Substitutions in a minibinder against ribosomal protein bS16

How do you cover a surface where aromatic and aliphatic side chains lie among lysines and arginines? Nonpolar groups benefit from burial, while charged groups lose water and need something in return. That was the problem posed to a 94-residue minibinder by small ribosomal subunit protein bS16 from Spirochaetota. All structures and binding effects here were computed, not measured.

Target sequence: MSTSMRLKRFGSKKRPYYRIVVMDSRQAPSSKTIDEVGQYHPVENKEKQVIVDAAKVKSWLAKGVQPSATVKQLLNKQGITIDRTVQE

Starting binder: GKYDIEDVEDAIEFYKDALEIYKGAEVKDREDYESLYHFFEFVVESGESYLKDLKKAMKENPGDKEEIREKYDFLKELLEEAKKIYEILKEKIQ

Predicted structure:
């Protein structure tokens, strides 16, 4: 069972947003979201664009969940420093 | 790290989404321009960083070099479009 942290698109065509989710490996077409740890709103003002629960993120990363490259960049921009644990 | 094709494909989808978000945006005021500006700032910054990672991955994974090069070239094209949008947005908020 592999588990990743990635962006999942939501909202409408005019106002899309993303949730930062922890997901299990999926079979098409279904995927199961295990937890939501934040949101990214591209079309909101700067102060509201990124919402992250740092405690949840750190907890999942400590369990070995692999963040996608885009999630890593978002988390780093928010000051949540990510050390890669994939090759440990 | 290791080359991860699923991660690259997720990034490609994110950058394609960014371009579609701009094309579909109904920009009415300065606040809308500022939101898109900050979004594309992130898109460009993360994209440049990821292209550097892919270039490194080509060197570290010679058996996958041609596949990585194809993804790199495609991401570079998407990022060039994102940079043009970023410059337009920068002009609009000055």
């Amino acid at each position: 069972m592999s588990t990743s942290m990635r962006l999942k698109r939501f909202g409408s065509k005019k106002r899309p947003y993303y949730r930062i989710v922890v997901m299990d490996s999926r079979q098409a077409p279904s995927s199961k979201t295990i937890d939501e740890v934040g949101q990214y709103h591209p079309v909101e003002n700067k102060e509201k664009q990124v919402i992250v629960d740092a405690a949840k993120v750190k907890s999942w990363l400590a369990k070995g969940v692999q963040p996608s490259a885009t999630v890593k960049q978002l988390l780093n921009k928010q000051g949540i420093t990510i050390d890669r644990t994939v090759q440990e | 790290g290791k080359y991860d094709i699923e991660d690259v494909e997720d990034a490609i989808e994110f950058y394609k989404d960014a371009l579609e978000i701009y094309k579909g945006a109904e920009v009415k005021d300065r606040e809308d321009y500022e939101s898109l500006y900050h979004f594309f700032e992130f898109v460009v910054e993360s994209g440049e960083s990821y292209l550097k990672d892919l270039k490194k991955a080509m060197k570290e994974n010679p058996g996958d070099k041609e596949e990585i090069r194809e993804k790199y070239d495609f991401l570079k094209e998407l990022l060039e479009e994102a940079k043009k949008i970023y410059e337009i947005l920068k002009e609009k908020i000055q």

Trial 1 applied D17N/D32S to the starting binder. D17, in helix 1, formed a salt bridge with target R9 and a hydrogen bond with Y18; D32, in helix 2, had no steady contact. The result was a predicted gain, and the pair became the current lead. N17 only grazed target R9 and Y18, and S32 brushed V43, so the contacts did not explain the improvement.

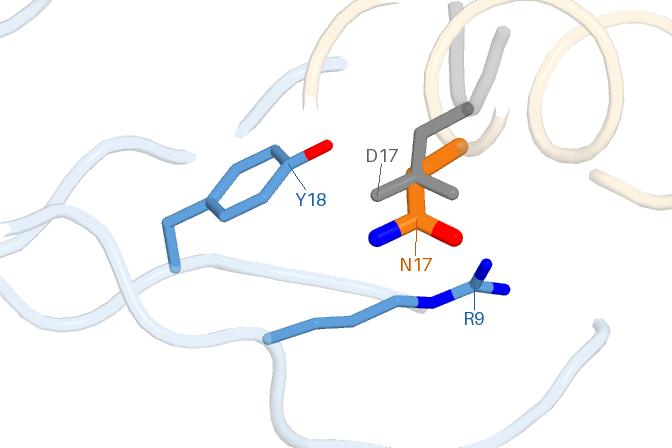
D17N near target R9 and Y18, with the old side chain gray, the new one orange and target residues blue. Throughout, dashed lines are the polar contacts of just the one model drawn; the discussion ignores those that don't recur across predictions.

Trial 2, F14R/E26W, replaced a helix 1 ring lying against target L7, Y18 and T70, and a loop residue whose backbone hydrogen-bonded to that of target K14. It ranked far worse. No reliable pose emerged. Burying arginine in a largely nonpolar patch was plausibly costly, though the tryptophan may have contributed.

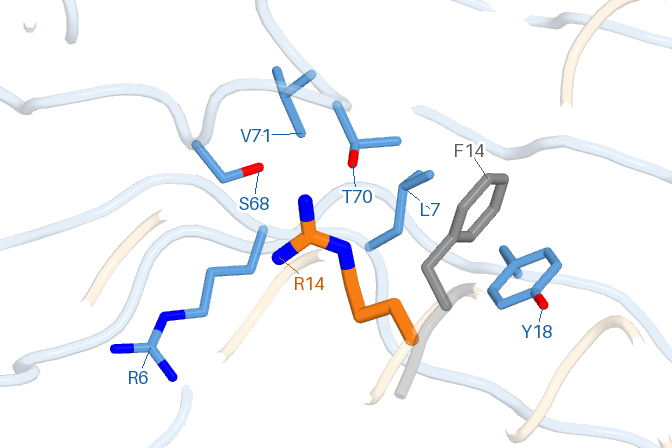
F14R overlaid on the earlier pose, near target L7, Y18 and T70.

In trial 3, D7W/L36W changed two residues that hydrogen-bonded to the target backbone: D7 in helix 1 to A69, and L36 in helix 2, through its own backbone, to P42. The predicted loss was large. The binder could not be placed confidently, perhaps because bulky indoles obstructed these close approaches.

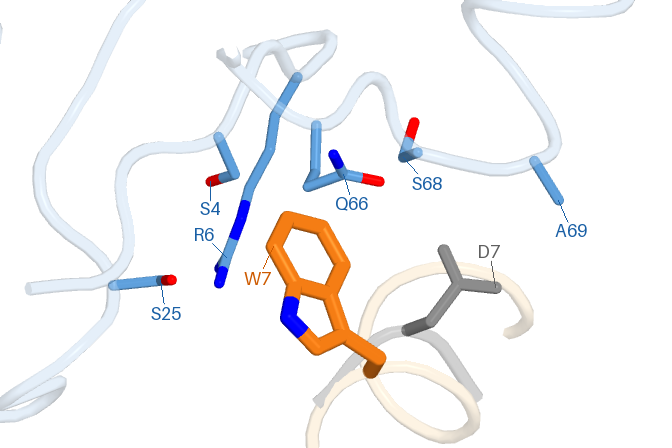
D7W overlaid on the earlier pose, near target R6, S68 and A69.

Trial 4 was D10S/E41L. D10, in helix 1, hydrogen-bonded to target S68, while E41, in helix 2, skimmed K77. The pair was predicted to be very damaging. S10 made no steady contact and L41 remained marginal. Removing two carboxylates facing a basic surface may have reduced electrostatic complementarity.

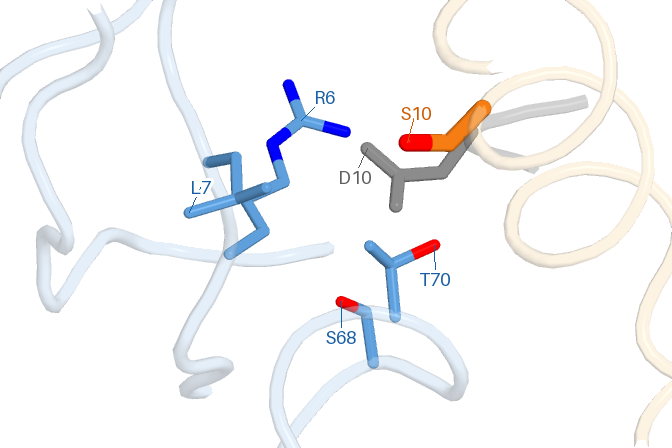
D10S with target R6, L7, S68 and T70.

Trial 5, E26K/F39L, altered the loop residue at target K14 and a helix 2 ring resting on target Y18, Y40 and P42. It ranked worse. K26 lost its contact, and L39 kept Y40 and P42 but missed Y18. Lysine-lysine repulsion and leucine's shorter reach were both plausible causes.

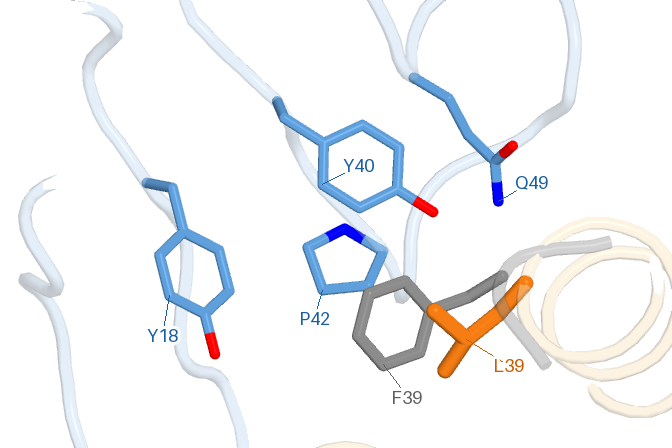
F39L with target Y18, Y40, P42 and Q49.

Trial 6 introduced I21P/L36I. I21, in helix 1, nestled against target P16, Y18 and P42, and L36 made the backbone bond to P42. A large predicted loss followed. P21 lay against target K13 and K14 instead, and I36 lost the bond. Proline lacks the amide hydrogen a helix needs, and beta-branched isoleucine may have strained the local backbone too.

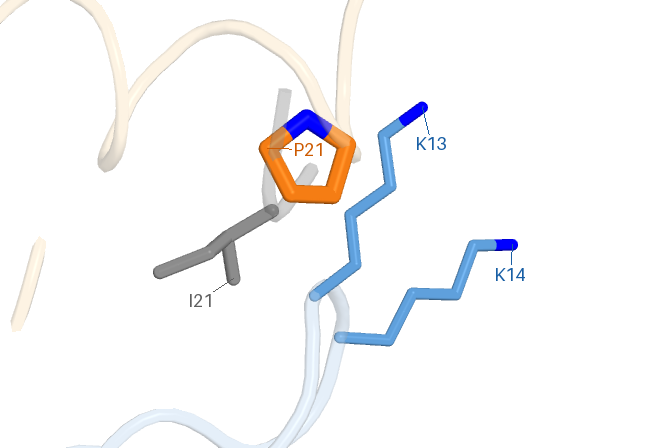
I21P near target K13 and K14, with the old binder overlaid on the new pose.

Trial 7, L36M/S46Y, again changed the partner of target P42, along with a helix 2 serine contacting Q73. This was predicted to be damaging. Y46 added packing with target A69 and T70 and hydrogen bonding to T70, but binder F42 lost T70 and M36 lost the backbone bond. The new contacts may have displaced more useful ones.

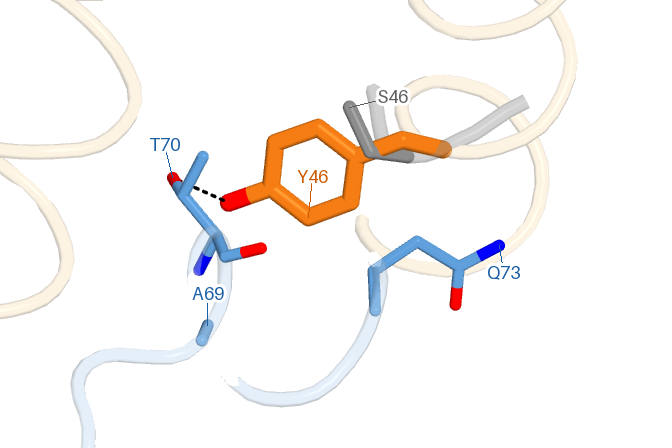
S46Y with target A69, T70 and Q73.

Trial 8 was K2P/Y50K. K2, in the N-terminal loop, had no steady target contact, and Y50, in helix 2, leaned on target A69. The variant ranked better and became the current lead. P2 stayed clear of the target, K50 just reached A69 and Q73, and binder S32 gained a hydrogen bond to the V43 backbone. The tyrosine seemed dispensable, but neither substitution could be credited alone.

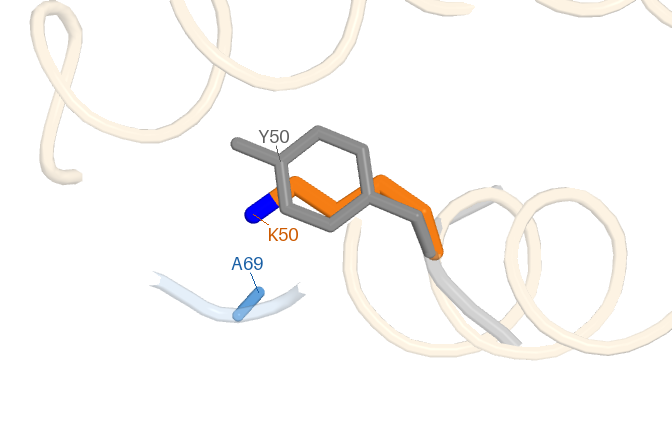
Y50K beside target A69.

In trial 9, G24K/K65Y replaced a helix 1 glycine lightly touching target K13 and K14, and a helix 3 lysine off the interface. The pair was predicted to be tolerated, ranking about level, and was not kept. K24 sat near the like charge of target K13, which solvent may have screened.

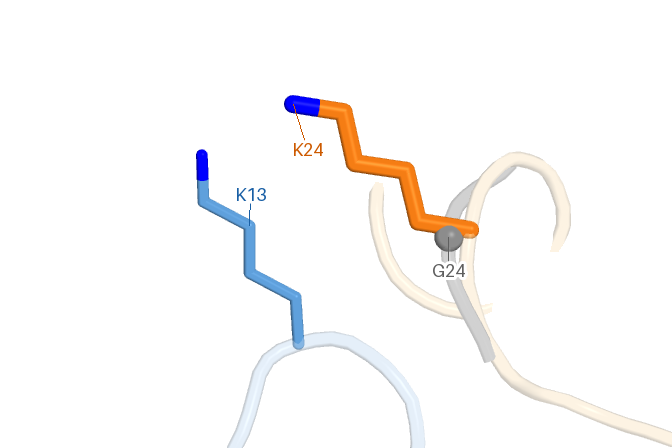
G24K beside target K13.

Trial 10, G24K/L75A, combined the same edge substitution with the shortening of a helix 3 leucine that had no steady target contact. It ranked far worse and gave no dependable pose. Altered packing within the binder was conceivable, but the contacts offered no explanation.

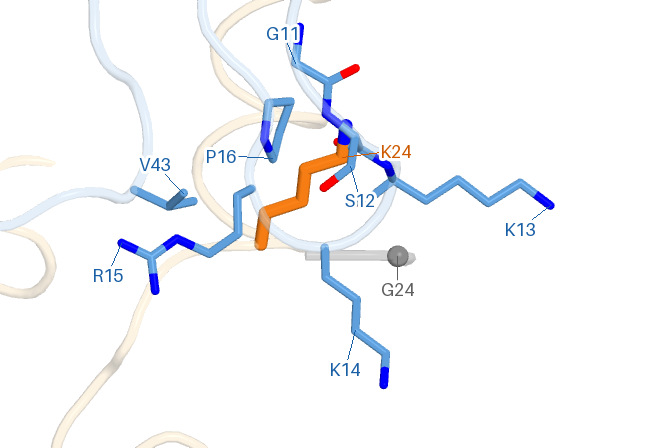
G24K overlaid on the earlier pose, near target K13, K14 and P16.

Trial 11, G24K/R69K, took as its second site a helix 3 arginine, also off the interface. The ranking was essentially unchanged, and the current lead stayed. K24 again approached target K13, suggesting that this charge alone had not caused the previous loss.

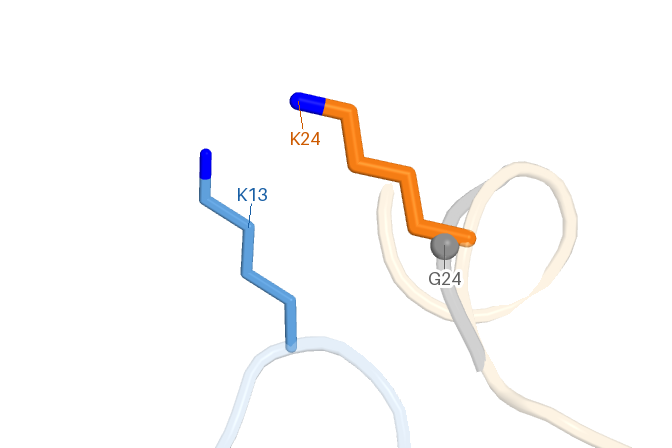
G24K and the nearby target K13.

Trial 12 was D7N/F39S. D7 touched target A69 and hydrogen-bonded to its backbone, while F39 covered Y18, Y40 and P42. The predicted loss was severe, leaving the pose uncertain. Serine probably left the hydrophobic patch uncovered, and neutral asparagine may have been a poorer hydrogen-bond acceptor.

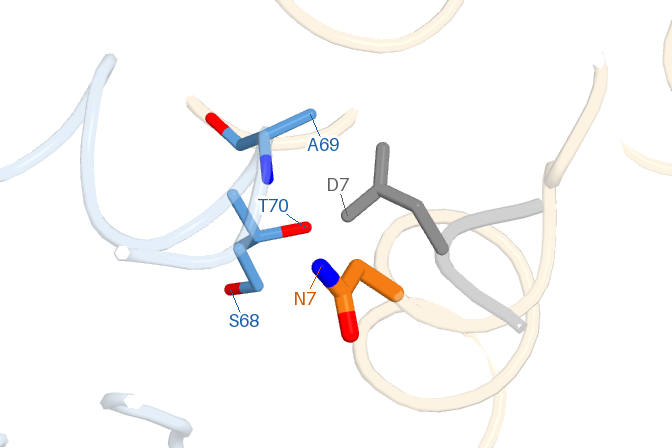
D7N overlaid on the earlier pose, near target S68, A69 and T70.

Trial 13, F42A/E45D, shortened two helix 2 residues. F42 lay across target Y40, T70, Q73 and L74, and E45 formed a salt bridge with K77. This was predicted to be highly damaging, and no trustworthy pose resulted. Losing the ring likely removed substantial packing, while aspartate may have fallen short of the lysine.

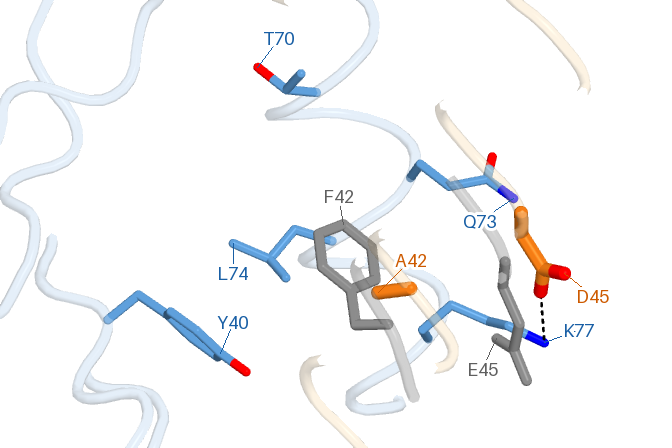
F42A/E45D with target Y40, T70, Q73, L74 and K77.

In trial 14, N17D/F39L reverted the asparagine grazing target R9 and Y18 and replaced the ring over Y18, Y40 and P42. It ranked much worse. D17 recovered its salt bridge and hydrogen bond, but binder E20 lost its own bridge to R9, and both L39 and I21 lost Y18. The restored charge apparently just traded one bridge for another while packing suffered.

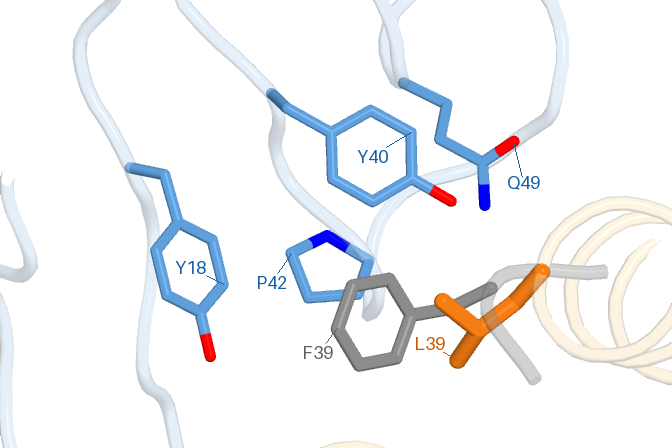
F39L among target Y18, Y40, P42 and Q49.

Trial 15, I21V/K50L, trimmed the isoleucine on target P16, Y18 and P42 and replaced the lysine skimming A69 and Q73. The outcome was a predicted loss. V21 retained only P16, L50 had no steady contact, and binder E26 let go of target K14. Valine was probably too short to span the patch.

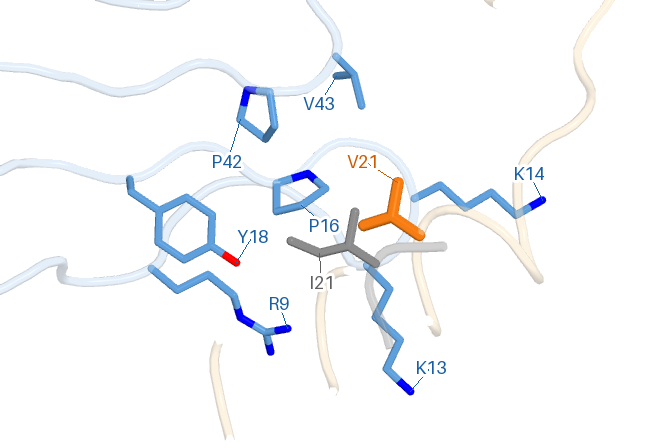
I21V with target residues including K14, P16, Y18 and P42.

Trial 16 made E31F/E41K in helix 2, where E31 hydrogen-bonded to target N45 and E41 lay at the fringe of K77. It brought a large predicted loss. F31 touched N45 without the hydrogen bond, K41 had no steady contact, and bonds to the target backbone at K14, P42 and V43 disappeared. As in trial 4, removing acids may have suited this basic target poorly.

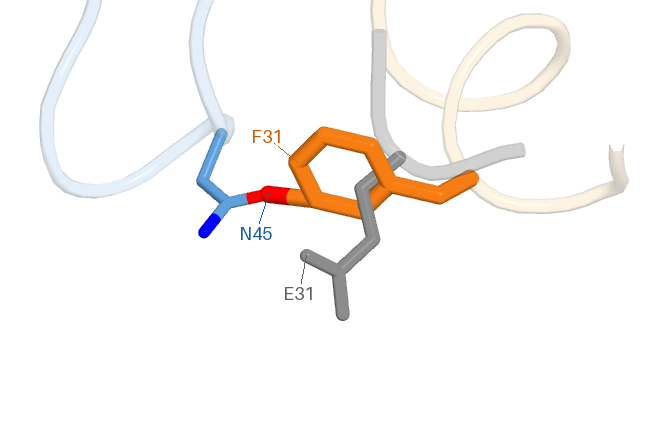
E31F beside target N45.

Trial 17, K65Y/L75A, changed two helix 3 residues with no steady target contact. The pair was predicted to be advantageous and became the current lead. Neither new residue engaged the target, so any effect was presumably indirect. L75A had accompanied a large loss alongside G24K, suggesting that context mattered.

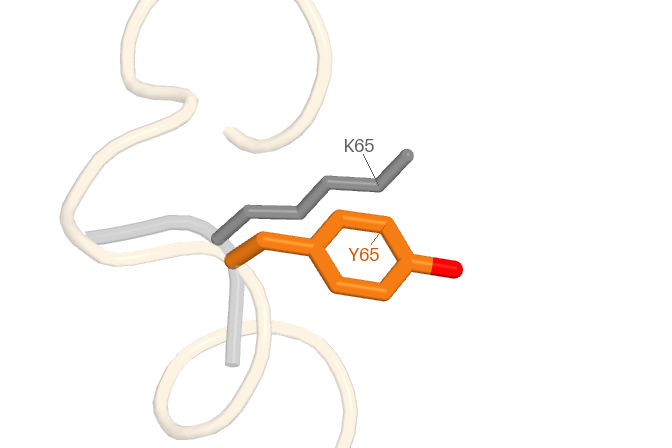
K65Y, with no target residue close enough to be drawn.

The best design overall carried K2P/D17N/D32S/Y50K/K65Y/L75A. It ranked far better than the start, with a confidently predicted interface.

Final binder: GPYDIEDVEDAIEFYKNALEIYKGAEVKDRESYESLYHFFEFVVESGESKLKDLKKAMKENPGDYEEIREKYDFAKELLEEAKKIYEILKEKIQ

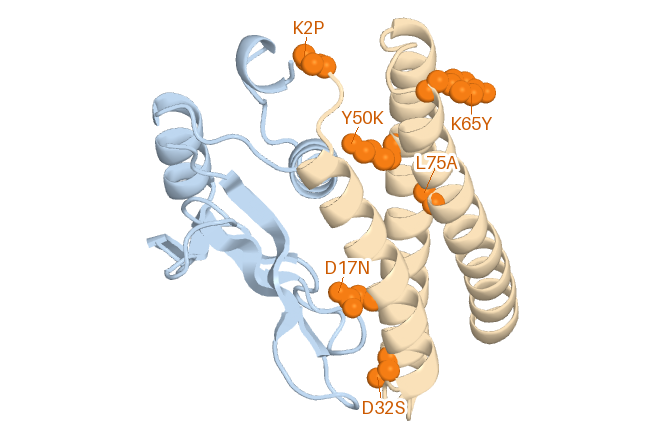
The final complex, with the target pale blue, the binder pale orange and side chains that differ from the start as orange spheres.

For this target, the predictions favored large nonpolar side chains at the center: binder F14 on target L7, Y18 and T70; I21 on P16, Y18 and P42; F39 on Y18, Y40 and P42; and F42 on Y40, T70, Q73 and L74. Around them they favored an acidic rim, with binder D10, E20 and E45 pairing with target R6, R9 and K77, respectively, and binder D7 bonding to the A69 backbone. Binder E26 and L36 added backbone bonds to target K14 and P42, while the small polar S46 and S49 met target Q73.

The predictions disfavored shrinking or charging the central hydrophobes, replacing L36 or stripping acids from the rim, although those at binder positions 17 and 32 were expendable. Because substitutions came in pairs, these single-position preferences remained inferences. The predicted gains came from peripheral or distant changes that left the central side chains in place.